The target is a GntR family transcriptional regulator from a Planctomycetota bacterium.

Target sequence: MDPLTVDPRRPAPPSRQLVEGLLDRIASGVLGPGERLPSVRALAADVLVNPNTVGKAYRDLEALGVAAGRTGSGVYVTDDARERARELRGGETRDDLVRAWGAARAAGHRENDLLTLLGVEPAVASEGNER

Starting minibinder sequence: MLEEVEKYIEILEKLYEELKEAQKKDKAEEVYEVNMDFWILYQALVRIMKKNGLMENEELADRLFDLSDDMEDAMEEFLDKEEEEEEEEEEEEE

Here is the predicted structure of the unmutated complex.
């Protein structure tokens, strides 16, 4: 897993970058429900930003419903945070992928060629305990 | 080391003023470039100050954190203003 960083080459302000990076970690499951986020001071030291920046990012996560503060205990990932984070990060790119697929098929690309380009093997019903 | 850190803080202050001037002149490409230069130097300076125990110097830390807050606010304002101008142009064309 890549470390959480603030990339100065991106135009987004540091607090927005932190929100995005933490949402990605929640969506992927690296940060699970009930897990404590790093203290504001500790994270600020790790990513080389103003502690106020981390505080703002944590408040934004709370407003999004993916984190919650507990007085004297810190900030924790909420029980439904993964689903919320996936919705926030996933919906836009899903629609873009569908449109690109359709445009590529209309342009004459064959389905198997597109799957090969994406590195995806043809699916078989392999979920569960069958095989 | 203190003298060197103070020089870098002065450079950050100049970069913040350059961002404000570029924003005032509506030079978006320059705003993005200055923003990048600022945060690159800022992160390097924070690392140096922490390694040398200078983050405990209250005056230096306050100046640095104020610049960080100012820069973040200015960039948020710039991005918000571009959204508003885009919306106004669409309304006028209707």
């Amino acid at each position: 897993m890549d470390p959480l960083t603030v990339d100065p080459r991106r135009p987004a302000p540091p607090s927005r970058q932190l929100v995005e990076g933490l949402l990605d970690r929640i969506a992927s499951g690296v940060l699970g429900p009930g897990e404590r986020l790093p203290s504001v001071r500790a994270l600020a030291a790790d990513v080389l930003v103003n502690p106020n920046t981390v505080g703002k990012a944590y408040r934004d996560l709370e407003a999004l419903g993916v984190a919650a503060g507990r007085t004297g205990s810190g900030v924790y990932v909420t029980d439904d945070a993964r689903e919320r984070a996936r919705e926030l990060r996933g919906g836009e790119t899903r629609d873009d992928l569908v449109r690109a697929w359709g445009a590529a098929r209309a342009a004459g690309h064959r389905e198997n060629d597109l799957l090969t380009l994406l590195g995806v093997e043809p699916a078989v019903a392999s979920e569960g305990n069958e095989r | 080391m203190l003298e060197e850190v103070e020089k870098y803080i002065e450079i950050l202050e100049k970069l913040y003023e350059e961002l404000k001037e570029a924003q005032k002149k509506d030079k978006a490409e320059e705003v993005y470039e200055v923003n990048m230069d600022f945060w690159i130097l800022y992160q390097a300076l924070v690392r140096i100050m922490k390694k040398n125990g200078l983050m405990e110097n209250e005056e230096l830390a306050d100046r640095l954190f104020d610049l960080s807050d100012d820069m973040e606010d200015a960039m948020e304002e710039f991005l918000d203003k571009e959204e508003e101008e885009e919306e106004e142009e669409e309304e006028e064309e209707e």

Every structure and binding outcome described here is a computational prediction, not a measurement.

## Step 1: Met75 to Tyr

What happens when we swap methionine 75 to tyrosine, in the binder's third helix? The result is expected to be a stronger binder, and it becomes the parent, the best design so far and the base for the next swap.

Methionine rests against the target's Pro13. Tyrosine keeps that contact and adds a hydrogen bond to the backbone of target Pro11. An aromatic ring tipped with a hydroxyl plausibly suits this proline-rich loop. Elsewhere, binder Gln43 gains a hydrogen bond to the backbone of target Val47, and binder Glu76 replaces Glu72 against Pro13.

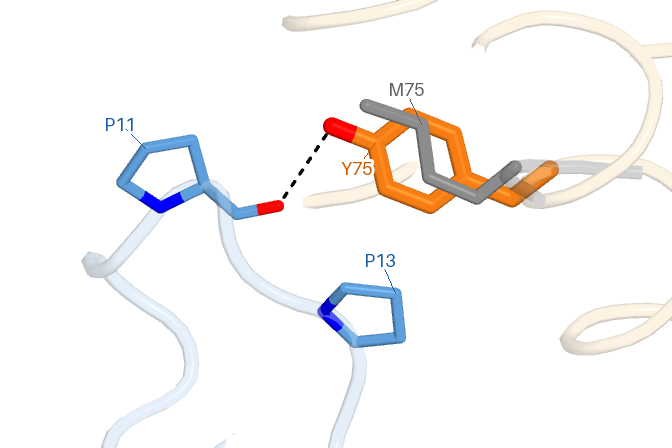
Methionine 75 (old side chain, gray) to tyrosine (new side chain, orange), with target Pro11 and Pro13 in blue. Here and below, any dashes link polar atoms that lie close in one sampled model; the text counts only contacts that most of the models share.

## Step 2: Arg47 to Ile

How does arginine 47 to isoleucine fare in the second helix? It is computed to be about neutral, so the parent stays.

Arginine only grazes the target's Leu48, whereas isoleucine settles against it, and binder Ser68 picks up a hydrogen bond to target Asn50. However, binder Val46 loses its own contact with Leu48, so the gains and the loss may cancel.

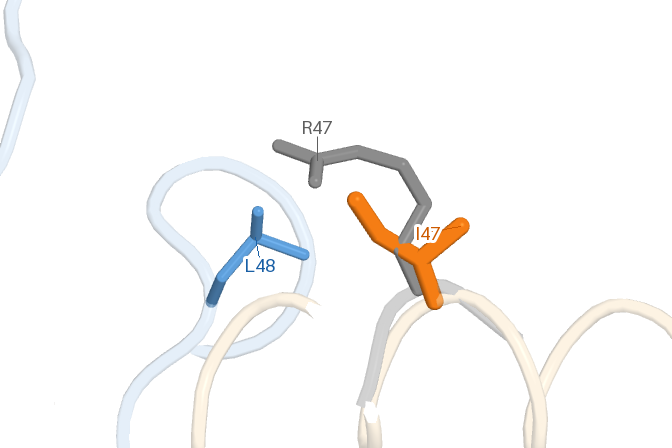
Arginine 47 to isoleucine, beside target Leu48.

## Step 3: Glu72 to His

What about glutamate 72 to histidine, in the third helix? This swap is computed to be unfavorable and is dropped.

Glutamate lies against the target's Pro14 and hydrogen bonds to Ser15, its backbone included, and to Thr53. Histidine keeps the Pro14 and Ser15 interactions and adds contact with target Pro13 and Lys56, but loses the Thr53 bond. The extra packing apparently cannot replace that bond or the negative charge.

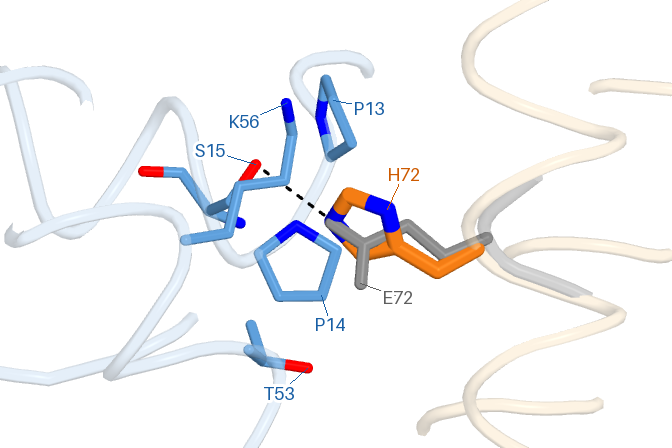
Glutamate 72 to histidine, with target Pro13, Pro14, Ser15, Thr53 and Lys56.

## Step 4: Glu72 to Met

What does a nonpolar choice, glutamate 72 to methionine, do? The variant is expected to be a much weaker binder, and the parent stands.

The prediction no longer places the binder reliably on the target, so there are no new contacts to read. Methionine has similar reach but is a poor hydrogen bond partner, which probably leaves target Ser15 and Thr53 unsatisfied.

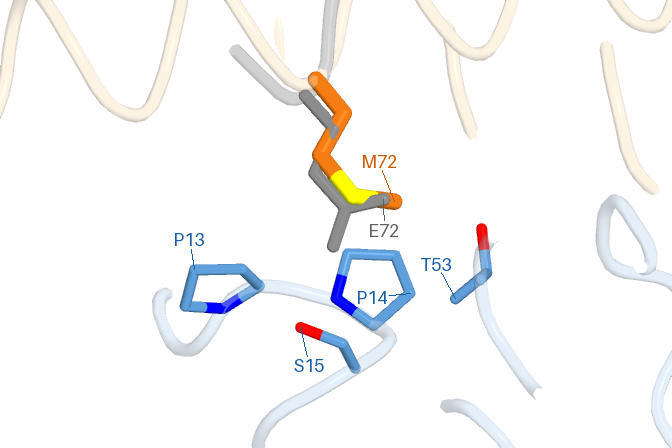
Glutamate 72 to methionine, with target Pro13, Pro14, Ser15 and Thr53.

## Step 5: Glu72 to Gln

And the conservative swap of glutamate 72 to glutamine? It is computed to be strongly unfavorable and is discarded.

Again, no trustworthy bound arrangement emerges. Glutamine has nearly the same shape as glutamate but no charge. Target Ser15 lies near the start of a helix, where exposed backbone NH groups often welcome a carboxylate, so charge may be part of what the parent offers here.

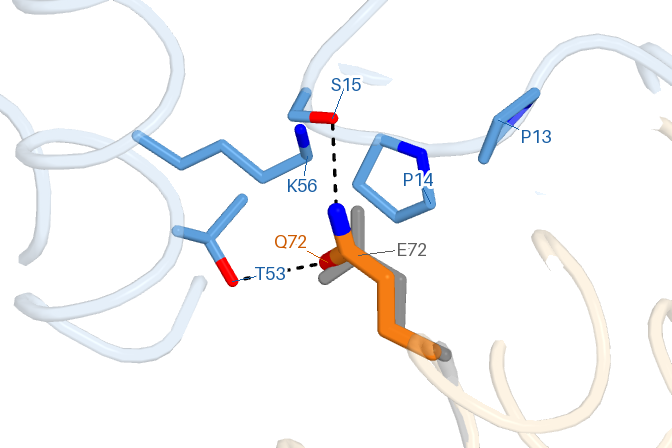
Glutamate 72 to glutamine, with target Pro13, Pro14, Ser15, Thr53 and Lys56.

## Step 6: Glu72 to Pro

Where does glutamate 72 to proline lead? This design is expected to be a far weaker binder, so glutamate stays.

Its placement on the target is uncertain. Proline cannot reproduce the hydrogen bonds to target Ser15 and Thr53, and its ring may also distort the binder's third helix.

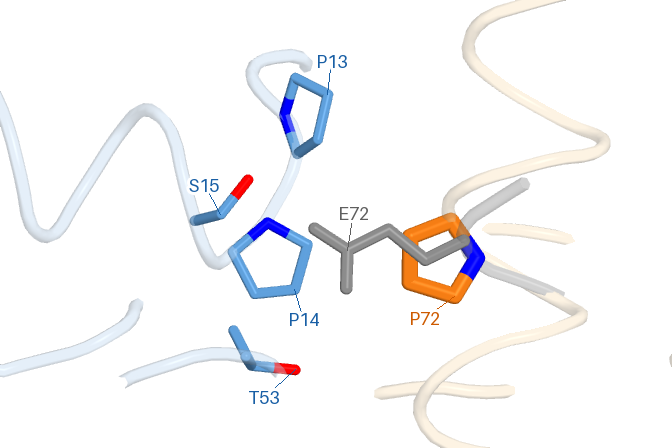
Glutamate 72 to proline, overlaid on the parent's pose, with target Pro13, Pro14, Ser15 and Thr53.

## Step 7: Asp69 to Gln

One turn back along that helix, what comes of aspartate 69 to glutamine? The change is computed to be unfavorable and is not kept.

Aspartate hydrogen bonds to the target's Asn50 and Asn52, while the longer, neutral glutamine merely brushes them. Binder Ser68 gains a bond to Asn50, seemingly too little to make up for a short carboxylate that fits these amides.

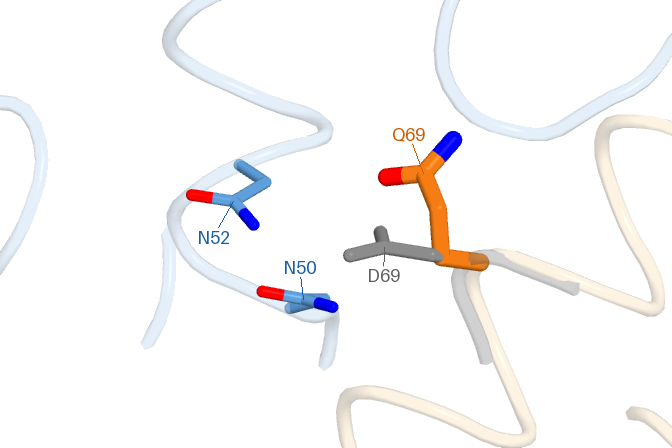
Aspartate 69 to glutamine, with target Asn50 and Asn52.

## Step 8: Lys50 to Gln

How does the design respond to lysine 50 to glutamine, late in the second helix? The swap is computed to be favorable and joins the parent.

Either side chain hydrogen bonds to the backbone of target Ala45, so the contacts do not explain the gain. One possibility is that a neutral amide is easier to draw out of water than a charged amine.

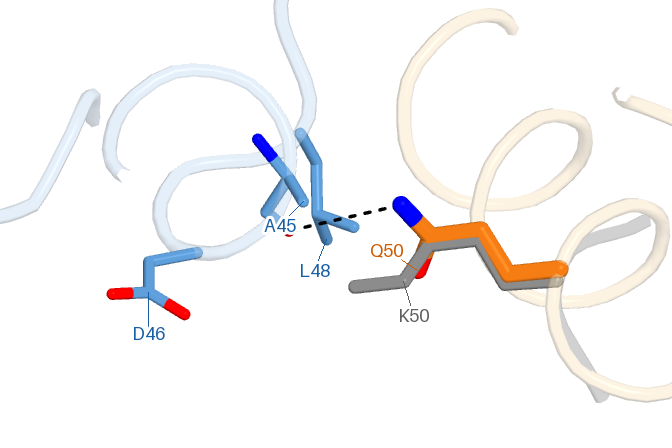
Lysine 50 to glutamine, with target Ala45, Asp46 and Leu48.

## Step 9: Tyr42 to Ser

What is the effect of tyrosine 42 to serine, also in the second helix? The variant is expected to be a weaker binder and is set aside.

Tyrosine makes only glancing contact with the target's Leu48, Val49 and Asn50, and serine makes no lasting contact at all. The large ring may contribute more than its light touch suggests, perhaps by filling space beside this loop or supporting the binder's own helices.

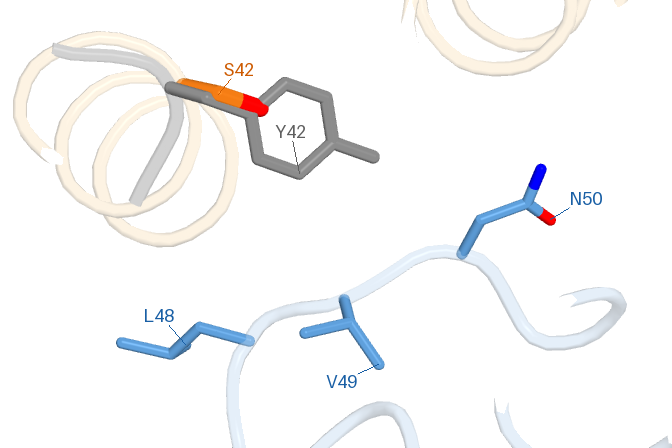
Tyrosine 42 to serine, with target Leu48, Val49 and Asn50.

## Step 10: Tyr75 to Leu

What if we change tyrosine 75 to leucine? That is computed to be unfavorable, and tyrosine remains.

In the current parent, tyrosine lies against target Pro11 and Pro13 and hydrogen bonds to the Pro11 backbone. Leucine holds only Pro13. Binder Tyr32 and Glu72 gain contact with Pro11 and Pro13 respectively, without closing the gap. With methionine and leucine both trailing tyrosine, its ring and hydroxyl look like the useful features.

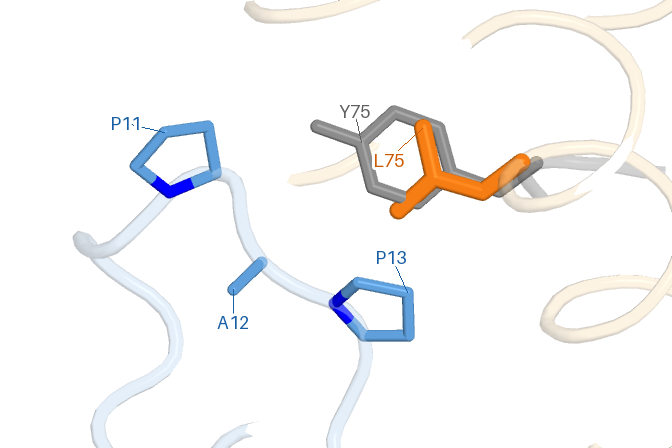
Tyrosine 75 to leucine, with target Pro11, Ala12 and Pro13.

## Step 11: Asp69 to Ile

How does aspartate 69 to isoleucine compare with the parent? It is expected to be a much weaker binder and goes no further.

Isoleucine leans on target Asn52, but the hydrogen bonds to Asn50 and Asn52 are gone. A greasy side chain facing polar amides likely explains why the setback is larger than with glutamine.

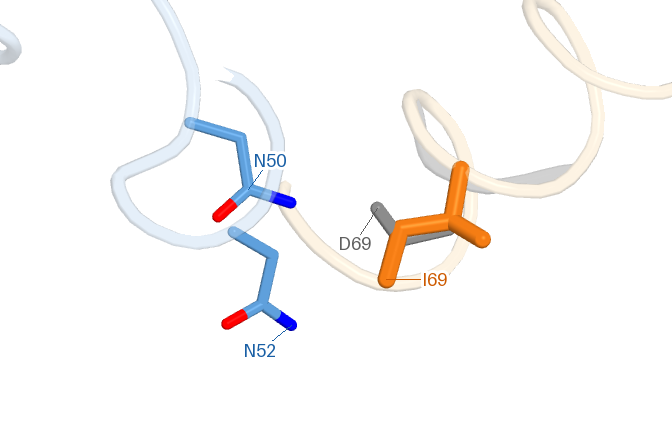
Aspartate 69 to isoleucine, with target Asn50 and Asn52.

## Step 12: Glu72 to Ser

What does a small polar replacement, glutamate 72 to serine, bring? The swap is computed to be unfavorable, leaving the parent unchanged.

Serine keeps none of glutamate's contacts with target Pro14, Ser15 and Thr53, presumably because it is too short. Yet it costs less than glutamine did on an earlier parent. Lost charge therefore cannot be the whole story, and the contacts leave that ordering unexplained.

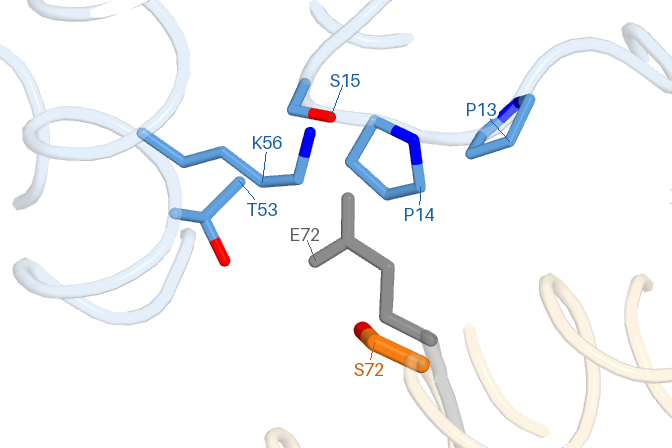
Glutamate 72 to serine, with target Pro13, Pro14, Ser15, Thr53 and Lys56.

## Step 13: Met36 to Asp

In the second helix, what follows from methionine 36 to aspartate? This is computed to be highly unfavorable and is rejected.

Methionine nestles against the target's Arg9. An acid might seem a natural partner for arginine, but the variant yields no dependable complex. The site may call for a long nonpolar surface, and aspartate's poor fit within helices could add to the cost.

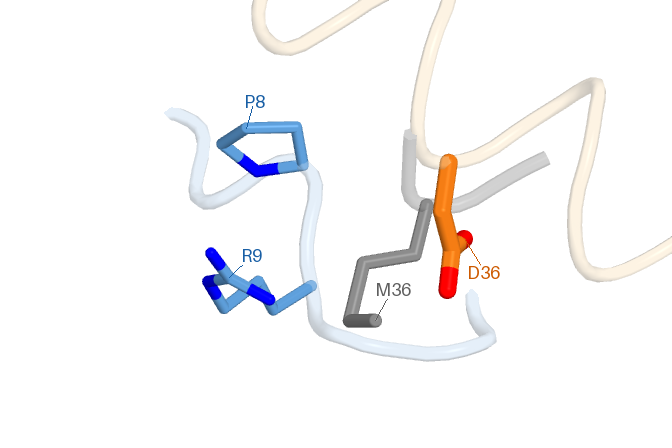
Methionine 36 to aspartate, with target Pro8 and Arg9.

## Step 14: Gln50 to Arg

What happens with glutamine 50 to arginine? The result is expected to be a weaker binder, so glutamine is retained.

Arginine touches target Ala45 but gives up the hydrogen bond to its backbone. Lysine made that bond and still trailed glutamine, which suggests that a long, positively charged side chain is itself less welcome here.

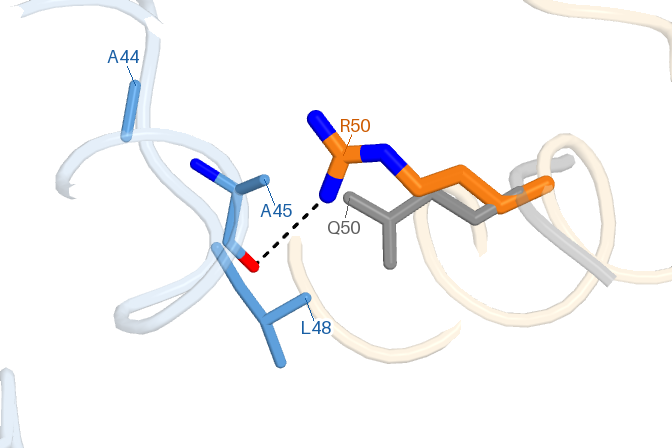
Glutamine 50 to arginine, with target Ala44, Ala45 and Leu48.

## Step 15: Val46 to Gln

One turn away, how does valine 46 to glutamine play out? It is computed to be favorable, and this design becomes the parent.

Valine contacts only target Leu48. Glutamine preserves that contact, extends to Val49 and hydrogen bonds to its backbone. Binder Tyr42 also gains a bond to the backbone of target Asn50, and binder Gln50 settles against target Ala45. Glutamine seems to suit this loop by offering a carbon stem to its nonpolar side chains and an amide to its backbone.

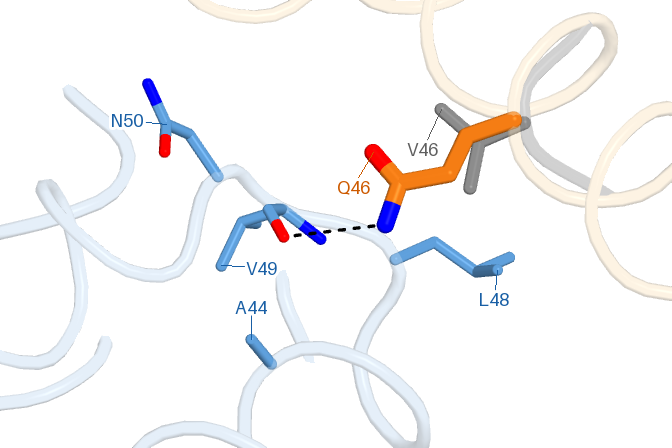
Valine 46 to glutamine, with target Ala44, Leu48, Val49 and Asn50.

## Step 16: Leu79 to Val

What about leucine 79 to valine, farther along the third helix? Predicted binding is essentially unchanged, and the parent keeps leucine.

Leucine sits against target Pro13, while the shorter valine only skims Pro11 and Arg16. The lost packing may matter little because the parent also covers Pro13 with Tyr75 and Glu76.

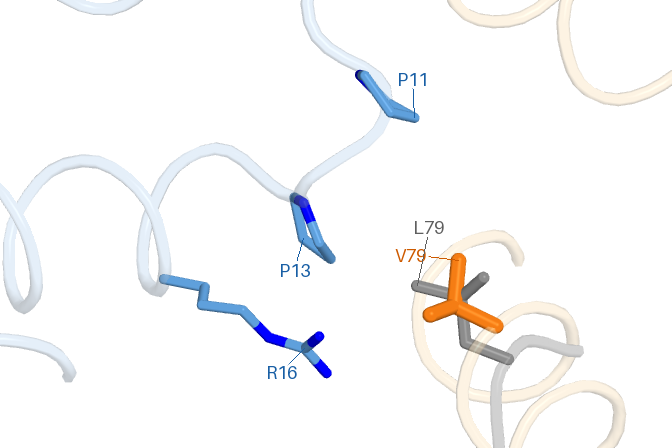
Leucine 79 to valine, with target Pro11, Pro13 and Arg16.

## Step 17: Tyr42 to Glu

Where does tyrosine 42 to glutamate take the design? It is expected to be a far weaker binder and is abandoned.

By now tyrosine presses on target Val49 and hydrogen bonds to the Asn50 backbone. With glutamate, the complex cannot be modelled with confidence. As with serine, losing the ring probably hurts, and a charge beside nonpolar Val49 may compound it, though the two swaps had different parents.

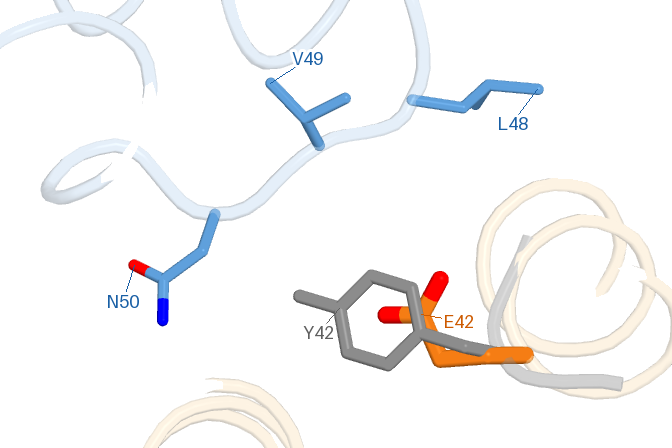
Tyrosine 42 to glutamate, with target Leu48, Val49 and Asn50.

## Step 18: Ile40 to Met

How does isoleucine 40 to methionine do in the second helix? The swap is computed to be roughly neutral and is not adopted.

Both side chains rest on the target's Pro8, which suggests that this spot accepts nonpolar surface in more than one shape.

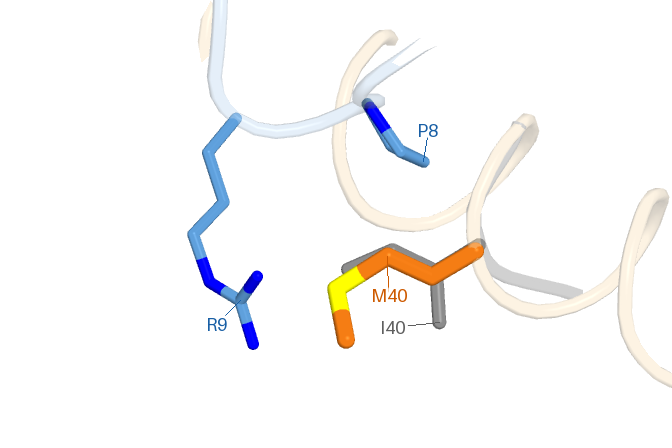
Isoleucine 40 to methionine, with target Pro8 and Arg9.

## Step 19: Ile11 to Glu

What does isoleucine 11 to glutamate do in the binder's first helix? The variant is expected to bind about as well as the parent, which stays.

Neither residue makes sustained contact with the target, the likely reason that such a large chemical change has so little effect.

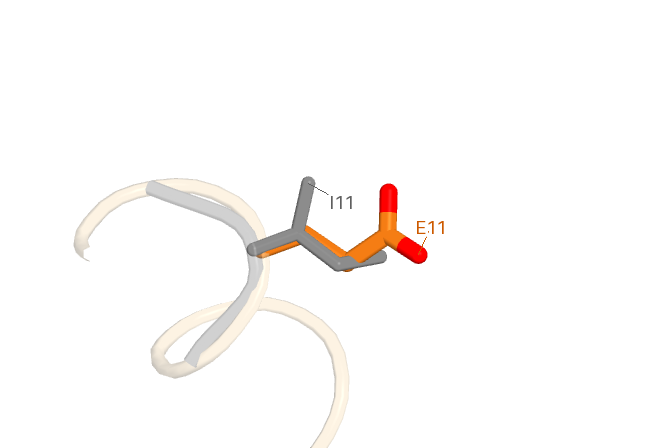
Isoleucine 11 to glutamate, with no target residue near enough to draw.

## What this target wants

The best design is the parent from step 15, carrying methionine 75 to tyrosine, lysine 50 to glutamine and valine 46 to glutamine. It is expected to be a much stronger binder than the starting design, and its interface is predicted with confidence.

Final sequence: MLEEVEKYIEILEKLYEELKEAQKKDKAEEVYEVNMDFWILYQALQRIMQKNGLMENEELADRLFDLSDDMEDAYEEFLDKEEEEEEEEEEEEE

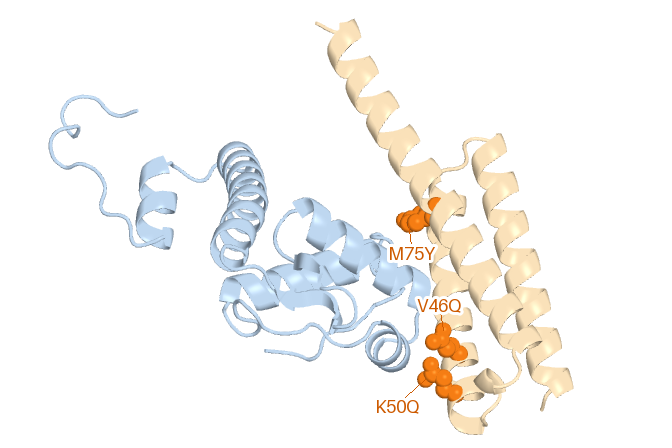
The final complex, with the target in pale blue, the binder in pale orange and the side chains that differ from the start as orange spheres.

The predictions favor a binder whose second and third helices cover the target's prolines and loops while hydrogen bonding to exposed backbone. On the third helix, they favor Asp69 facing target Asn50 and Asn52, and Glu72 facing Ser15 and Thr53. Every replacement tried for these acids is computed to be unfavorable. Position 75 does best with tyrosine, which meets target Pro11 and Pro13. Binder Phe65, on target Asn50 and Pro51, and Glu76, in a salt bridge with target Lys56, also belong to the modelled interface but are untested.

On the second helix, the predictions favor an aromatic Tyr42 and neutral amides at 46 and 50, all reaching the target's backbone between Ala45 and Asn50, along with a nonpolar Met36 against target Arg9. The untested Trp39 covers target Pro8 and Pro14, and Gln43, also untested, bonds to the target's backbone at Val6 and Val47. Binder positions 11, 40, 47 and 79 each tolerate the one alternative tried.

The predictions argue against giving up either acid at 69 or 72, trading the tyrosines at 42 and 75 for smaller side chains, placing an acid at 36 or 42, and putting a positive charge at 50.